# Mutating a nanobody against a fungal thioredoxin domain

The target is a thioredoxin domain-containing protein from Clavulina sp. PMI_390.

Target sequence: MSVQVEPIEDFNQYKELVDSGDTIVLAFCIPVTPEASRLLSILTREADRANSHGAEVKLFEVDPFRLKEIADDCNVKRTPAVVAFKDCKESGRVTGFNPQEIEEMMRKLY

Starting nanobody, numbered sequentially along the chain: QVQLVESGGGLVQAGGSLRLSCAASGFTYDNYVVYWYRQAPGKEREWVAAINPSTGETRYADSVKGRFTISRDNAKNTVYLQMNSLKPEDTAVYYCNVLALLRGGITLRYWGQGTQVTVSA

The two are predicted to dock like this:
């Protein structure tokens, strides 16, 4: 079963997720674009791999134009970008579309 | 000059349906996303749904999944929001919003004037 990508809806939800201690991966991209589809495809594959090793990764899509406050809070200045959190701390990030760096970051989550 | 005209709002009883339309004119962009937002009195504007008219790909807020459907008719340059199983908490002014994606990471954003949806118990 593949990990499902959920859109972040507001700032409070984002803070609750970061503060939960769960392993979460935030994909900063404009939804429903080909770039977003390519990014989310890679992230889903890597999250499935991590979860097969027990990591319990949750994936979220963040629209940086609708949710500028979250992009600002995460210091995301360029999109696409990926930011991972584990144990209430940022565990990695990738700026731009870079599959190799995404794979390396995701391997650190398990 | 880009114009977005929303229509289809009105008064409906809970459990009913409405279809909102967002008609665009003066619009020549090839790459853009269309959003629906809503704003209830005394509340912040909240996102409802998104569509890429070129691909037909969609996204929905959790509060409307399974009840609302966003769609497009590219021949008419119109995006629709079909709202089924309406609840009183769906009462709001609904806004159409276009985010045009240009070269070099440049974006342009356009808003419609909004259309009122009122759902009575």
């Amino acid at each position: 079963m593949s990990v499902q990508v959920e859109p972040i809806e507001d700032f409070n939800q984002y803070k609750e997720l970061v503060d939960s201690g769960d392993t979460i991966v935030l994909a900063f991209c404009i939804p429903v674009t080909p770039e977003a589809s390519r990014l989310l495809s890679i992230l889903t594959r890597e999250a499935d791999r991590a979860n097969s090793h027990g990591a319990e990764v949750k994936l979220f899509e963040v629209d940086p134009f609708r949710l500028k406050e979250i992009a600002d809070d995460c210091n995301v200045k360029r999109t696409p970008a990926v930011v991972a959190f584990k144990d209430c701390k940022e565990s990695g990030r990738v700026t731009g579309f870079n599959p190799q760096e995404i794979e390396e970051m995701m391997r650190k989550l398990y | 000059q880009v114009q977005l005209v929303e229509s289809g709002g009105g008064l409906v009883q809970a459990g009913g349906s409405l279809r909102l339309s967002c008609a665009a004119s003066g619009f020549t962009y090839d790459n853009y996303v269309v959003y629906w937002y809503r704003q209830a009195p005394g509340k912040e504007r909240e996102w409802v749904a998104a569509i890429n008219p070129s691909t037909g790909e969609t996204r929905y807020a959790d509060s409307v999944k399974g009840r609302f459907t966003i769609s497009r008719d590219n021949a008419k340059n119109t995006v629709y929001l079909q709202m089924n199983s309406l609840k009183p908490e769906d009462t709001a002014v609904y806004y159409c919003n276009v985010l045009a994606l240009l070269r070099g990471g440049i974006t342009l954003r356009y808003w419609g004037q909004g259309t009122q949806v009122t759902v009575s118990a």

All structures and changes in binding described here come from computation, not experiment.

## 1. Positions 35 and 109

The first design mutates the nanobody's tyrosine 35 to valine and arginine 109 to lysine, which is expected to reduce affinity. In the starting template, Tyr35 of CDR1 hydrogen-bonds to the target's Asp63, while Arg109 of CDR3 grazes the target's Phe65. The variant cannot be placed reliably on the target. Valine has no hydroxyl to offer Asp63, a plausible cause, although the lysine may contribute. The template stays.

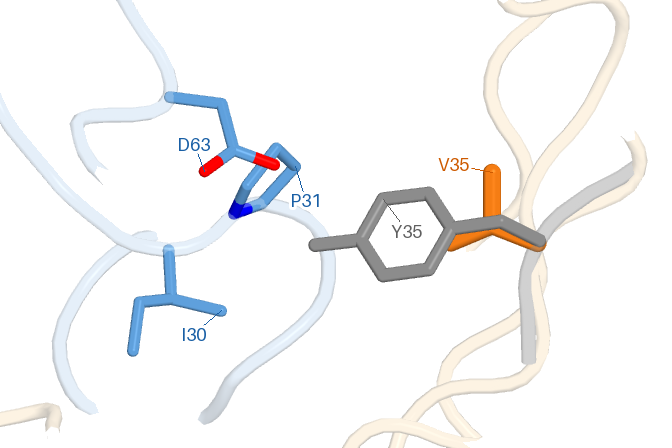
Tyrosine 35 to valine, laid onto the template's pose near target Ile30, Pro31 and Asp63, with the old side chain gray, the new one orange and target residues blue. Only one of the repeated predictions is pictured each time, with dashes for its possible hydrogen bonds; the discussion ignores those that don't recur across predictions.

## 2. Positions 57 and 104

Mutating glutamate 57 to alanine and glycine 104 to aspartate is predicted to be beneficial. In CDR2, Ala57 keeps the glutamate's contact with target Val32 but gives up its hydrogen bond to target Ser37. Position 104, in CDR3, has no consistent partner before or after. Elsewhere, the nanobody's Arg109 gains a hydrogen bond to the Phe65 backbone.

The bond to Ser37 appears dispensable, but neither mutation can be credited alone. This design becomes the template.

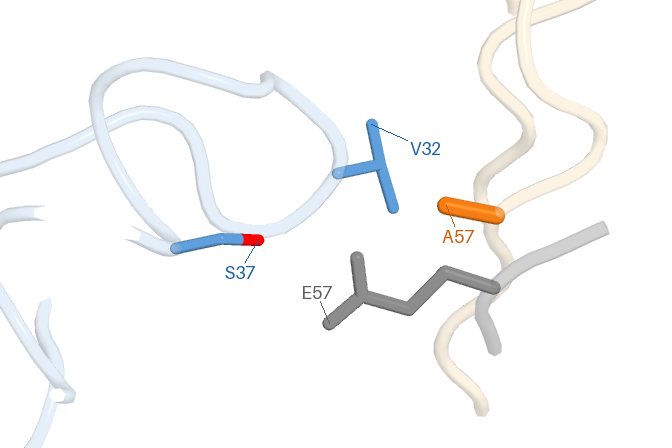
Glutamate 57 to alanine, with target Val32 and Ser37.

## 3. Position 52

Asparagine 52 to tyrosine is expected to reduce affinity sharply. Asn52, in CDR2, rests against target Val32 and hydrogen-bonds to its backbone. With tyrosine, no dependable binding arrangement emerges. A small amide can reach a backbone group at close range, whereas a bulky ring probably loses that bond and crowds the loop. Asn52 is retained.

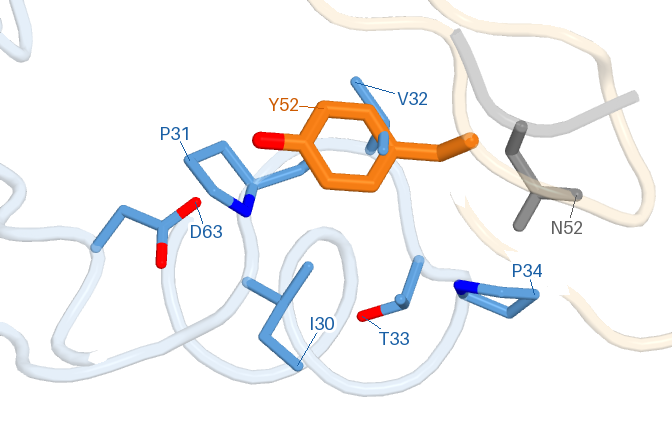
Asparagine 52 to tyrosine, laid onto the template's pose beside target Ile30 through Pro34 and Asp63.

## 4. Position 107

Next, threonine 107 to valine is expected to enhance affinity. Both side chains lie against target Phe65 from CDR3. They are similar in shape, but valine has a methyl where threonine has a hydroxyl, which likely suits the nonpolar ring better. Val107 joins the template.

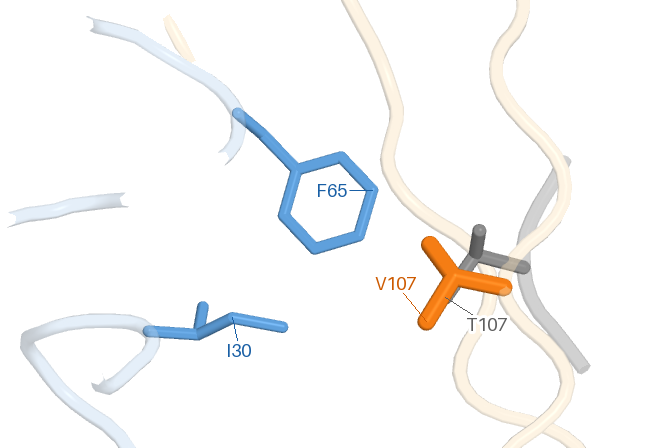
Threonine 107 to valine, with target Ile30 and Phe65.

## 5. Positions 35 and 50

Together, tyrosine 35 to asparagine and alanine 50 to tyrosine are predicted to be strongly deleterious. In the template, Tyr35 leans on and hydrogen-bonds to target Asp63, and Ala50 of CDR2 touches target Val32. The variant's placement is uncertain. Asparagine may be too short to reach Asp63, and tyrosine too large for the space beside Val32. Neither is kept.

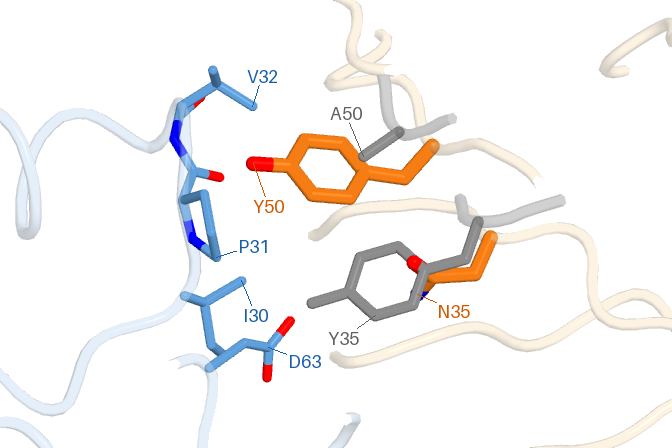
Alanine 50 to tyrosine and tyrosine 35 to asparagine, with target Ile30, Pro31, Val32 and Asp63.

## 6. Positions 35 and 59

A design with tyrosine 35 to leucine and arginine 59 to lysine is expected to reduce affinity. Leu35 loses the tyrosine's hold on target Asp63, while Lys59 in CDR2 preserves the salt bridge to target Glu61. The nanobody's Val107 picks up target Ile30, and its Asp62 no longer sits near the like-charged target Glu9, but these shifts evidently do not compensate.

The missing tyrosine is the likelier cause, though it is not tested alone. The template is unchanged.

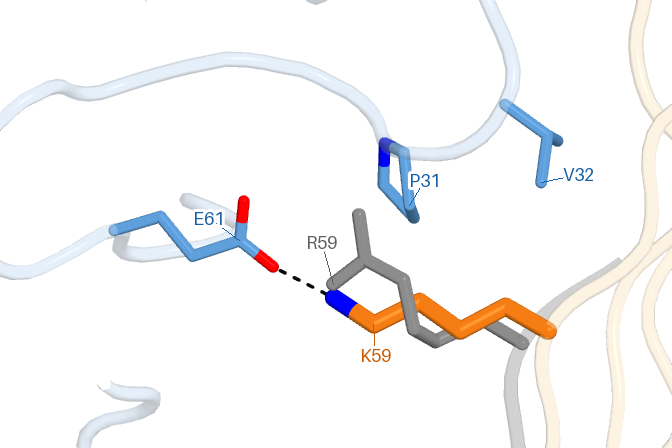
Arginine 59 to lysine, with target Pro31, Val32 and Glu61.

## 7. Position 57

Alanine 57 to asparagine is predicted to be neutral. Asparagine maintains the contact with target Val32, and the nanobody's Leu99 adds one with target Ile30. The amide finds no hydrogen-bond partner on the target, so it seems to offer little over a methyl group. Ala57 stays.

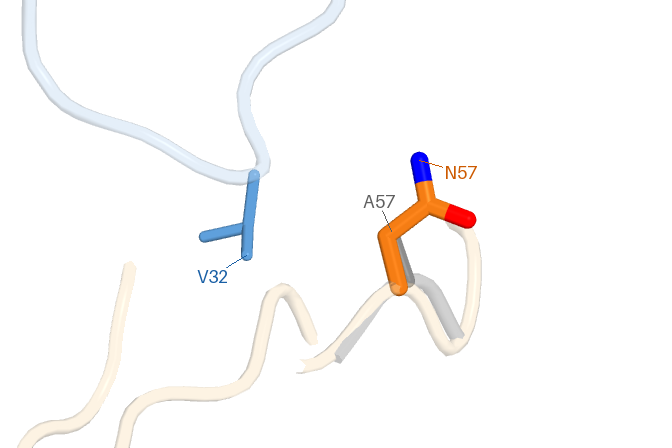
Alanine 57 to asparagine, with target Val32.

## 8. Position 109

Affinity is expected to change little with arginine 109 to isoleucine. Isoleucine still lies against target Phe65 but cannot form the arginine's hydrogen bond to its backbone. Either that bond is worth little or the nonpolar contact makes up for it. The template keeps arginine.

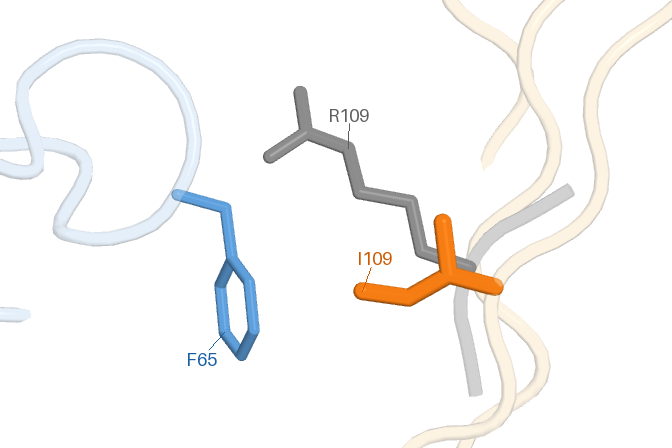
Arginine 109 to isoleucine, with target Phe65.

## 9. Positions 106 and 108

Isoleucine 106 to tyrosine, paired with leucine 108 to aspartate, is expected to enhance affinity. Neither CDR3 position touches the target consistently before or after, so the contacts do not explain the gain. An effect on loop shape is possible. Both mutations enter the template.

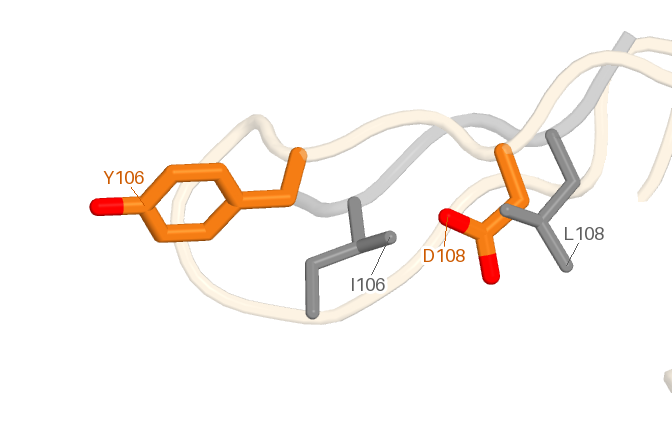
Isoleucine 106 to tyrosine and leucine 108 to aspartate, with no target residue near enough to draw.

## 10. Positions 101 and 109

Mutating leucine 101 to glutamine and arginine 109 to serine is predicted to be highly deleterious. Leu101, in CDR3, brushes target Ile30 and Thr33, whereas glutamine only skims target Glu35. Ser109 still touches Phe65 but lacks the backbone hydrogen bond, and the nanobody's Val33 loses Ile30.

Since isoleucine at 109 drops the same bond harmlessly, poorer nonpolar contact, around Ile30 or from the small serine, is a better explanation. Both mutations are discarded.

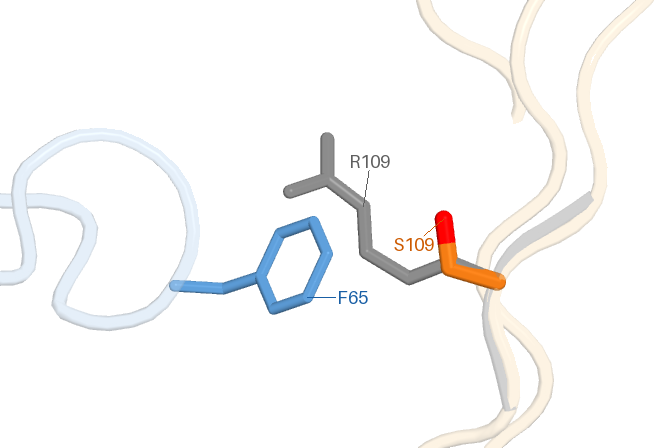
Arginine 109 to serine beside target Phe65, with the template laid onto the new pose.

## 11. Positions 33 and 99

A large reduction in affinity is expected from valine 33 to asparagine with leucine 99 to isoleucine. In the template, Val33 of CDR1 covers target Ile30 and Val32, and Leu99 of CDR3 meets target Phe65. The variant has no trustworthy bound position. Asparagine brings polarity to a hydrophobic patch, and isoleucine branches closer to the backbone than leucine, so either could spoil the fit. The template stands.

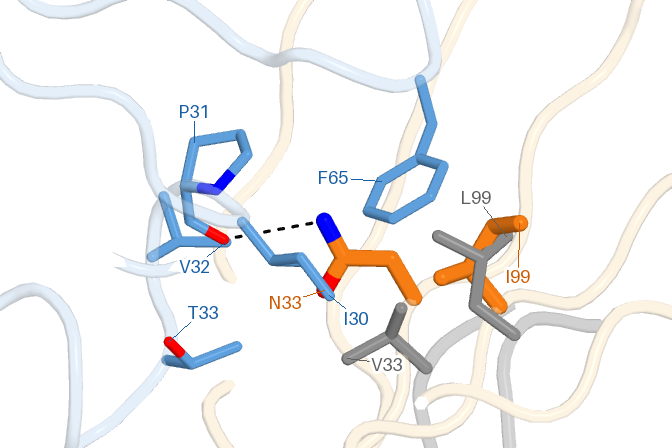
Valine 33 to asparagine and leucine 99 to isoleucine, with target Ile30 through Thr33 and Phe65.

## 12. Positions 50 and 99

The combination of alanine 50 to serine and leucine 99 to threonine is predicted to be deleterious. Position 50 remains in light contact with target Val32, and Thr99 still meets Phe65. The nanobody's Tyr35 and Leu101 gain contacts with Phe65 and Ile30, respectively. However, its Arg109 loses the backbone hydrogen bond, and its Glu44 approaches the like-charged target Glu69.

Both mutations put hydroxyls beside nonpolar groups, which may account for the loss. Neither is carried forward.

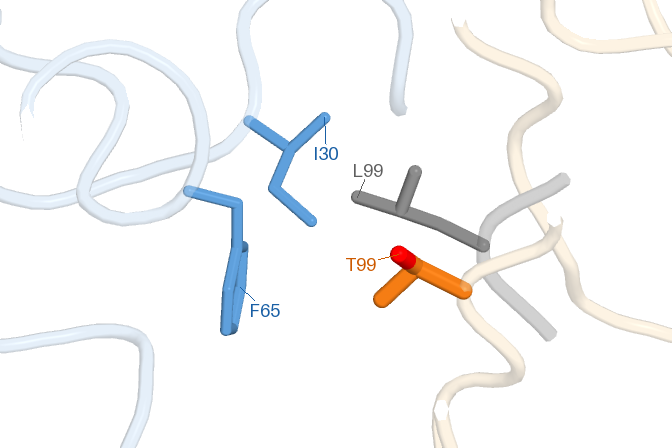
Leucine 99 to threonine, with target Ile30 and Phe65.

## 13. Position 99

On its own, leucine 99 to glycine is expected to reduce affinity greatly. Without a side chain, the position hardly reaches target Phe65. The nanobody's Tyr35 again gains Phe65, and Leu101 gains Ile30, but apparently neither replaces the leucine's bulk. Glycine may also loosen the loop. Leu99 remains.

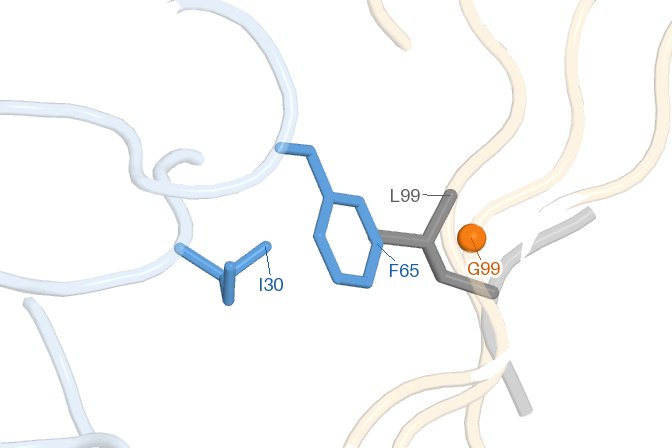
Leucine 99 to glycine, with target Ile30 and Phe65.

## 14. Position 101

Leucine 101 to asparagine is predicted to be deleterious. The light contacts with target Ile30 and Thr33 disappear, and the nanobody's Tyr35 sits less snugly against Asp63. Taken with the glutamine design, this suggests that even a peripheral leucine helps here in a way that amides do not. The template keeps Leu101.

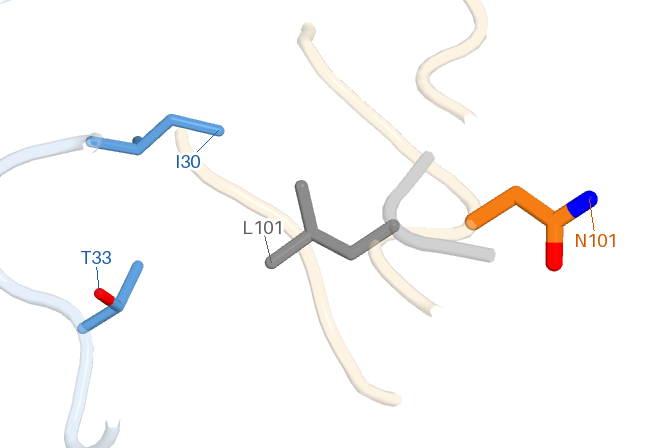
Leucine 101 to asparagine, with target Ile30 and Thr33.

## 15. Position 109

Reversing a charge, arginine 109 to glutamate is expected to enhance affinity. Glutamate gives up the backbone hydrogen bond but stays against target Phe65 and forms a salt bridge with target Lys68. The nanobody's Leu99 also reaches Ile30. The charge pairing probably explains the gain, since arginine, lysine, isoleucine and serine cannot provide it. This design is the new template.

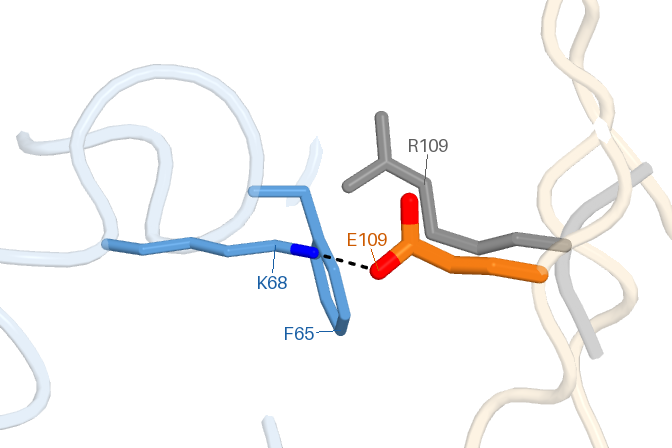
Arginine 109 to glutamate, with target Phe65 and Lys68.

## 16. Position 57

Alanine 57 to methionine is predicted to be neutral. The longer side chain touches target Thr33 as well as Val32, without evident benefit. As with asparagine, the position appears tolerant of added size. Ala57 is kept.

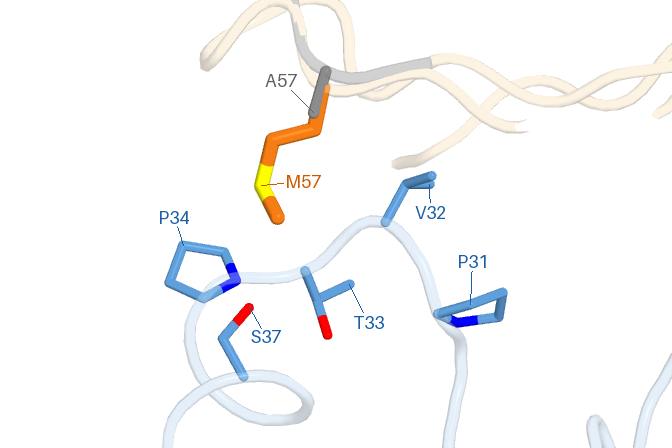
Alanine 57 to methionine, with target Pro31 through Pro34 and Ser37.

## The resulting nanobody

Design 15 is the best overall, with a confidently modelled interface and much higher predicted affinity than the start. It carries Ala57, Asp104, Tyr106, Val107, Asp108 and Glu109.

Final sequence: QVQLVESGGGLVQAGGSLRLSCAASGFTYDNYVVYWYRQAPGKEREWVAAINPSTGATRYADSVKGRFTISRDNAKNTVYLQMNSLKPEDTAVYYCNVLALLRDGYVDEYWGQGTQVTVSA

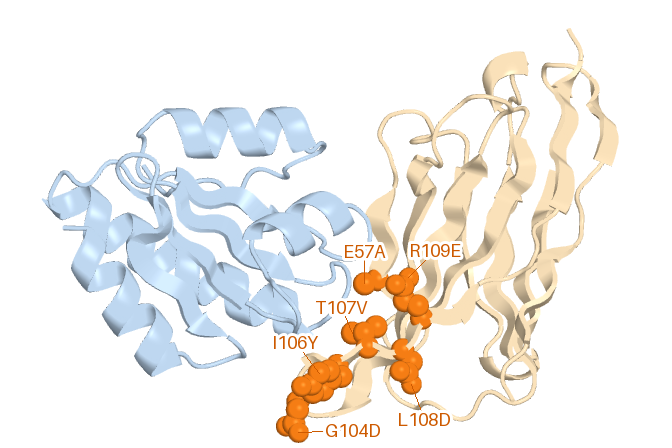
The final complex, with the target pale blue, the nanobody pale orange and side chains that differ from the start as orange spheres.

In this model, CDR3 also reaches another target loop. Tyr106 lies against Arg78, while the backbones of Asp104 and Gly105 hydrogen-bond to Arg78 and Thr79, respectively. These contacts are not consistently present when the mutations first appear, so their contribution is uncertain.

## What the target wants

The predictions favor nonpolar cover for the target's Ile30, Val32 and Phe65, supplied by the nanobody's Val33, Ala50, Leu99, Leu101 and Val107. Around this core they favor well-placed polar partners: Asn52 for the Val32 backbone, Tyr35 for Asp63, a positive side chain at 59 for Glu61, and glutamate at 109 for Lys68. Position 57 accepts alanine, asparagine or methionine about equally.

The changes to avoid, on these predictions, are a bulky ring at 52, removal of the side chain at 99 and a polar amide at 101. Replacing Tyr35, enlarging Ala50 or making Val33 polar also looks unfavorable, although that evidence comes only from paired mutations.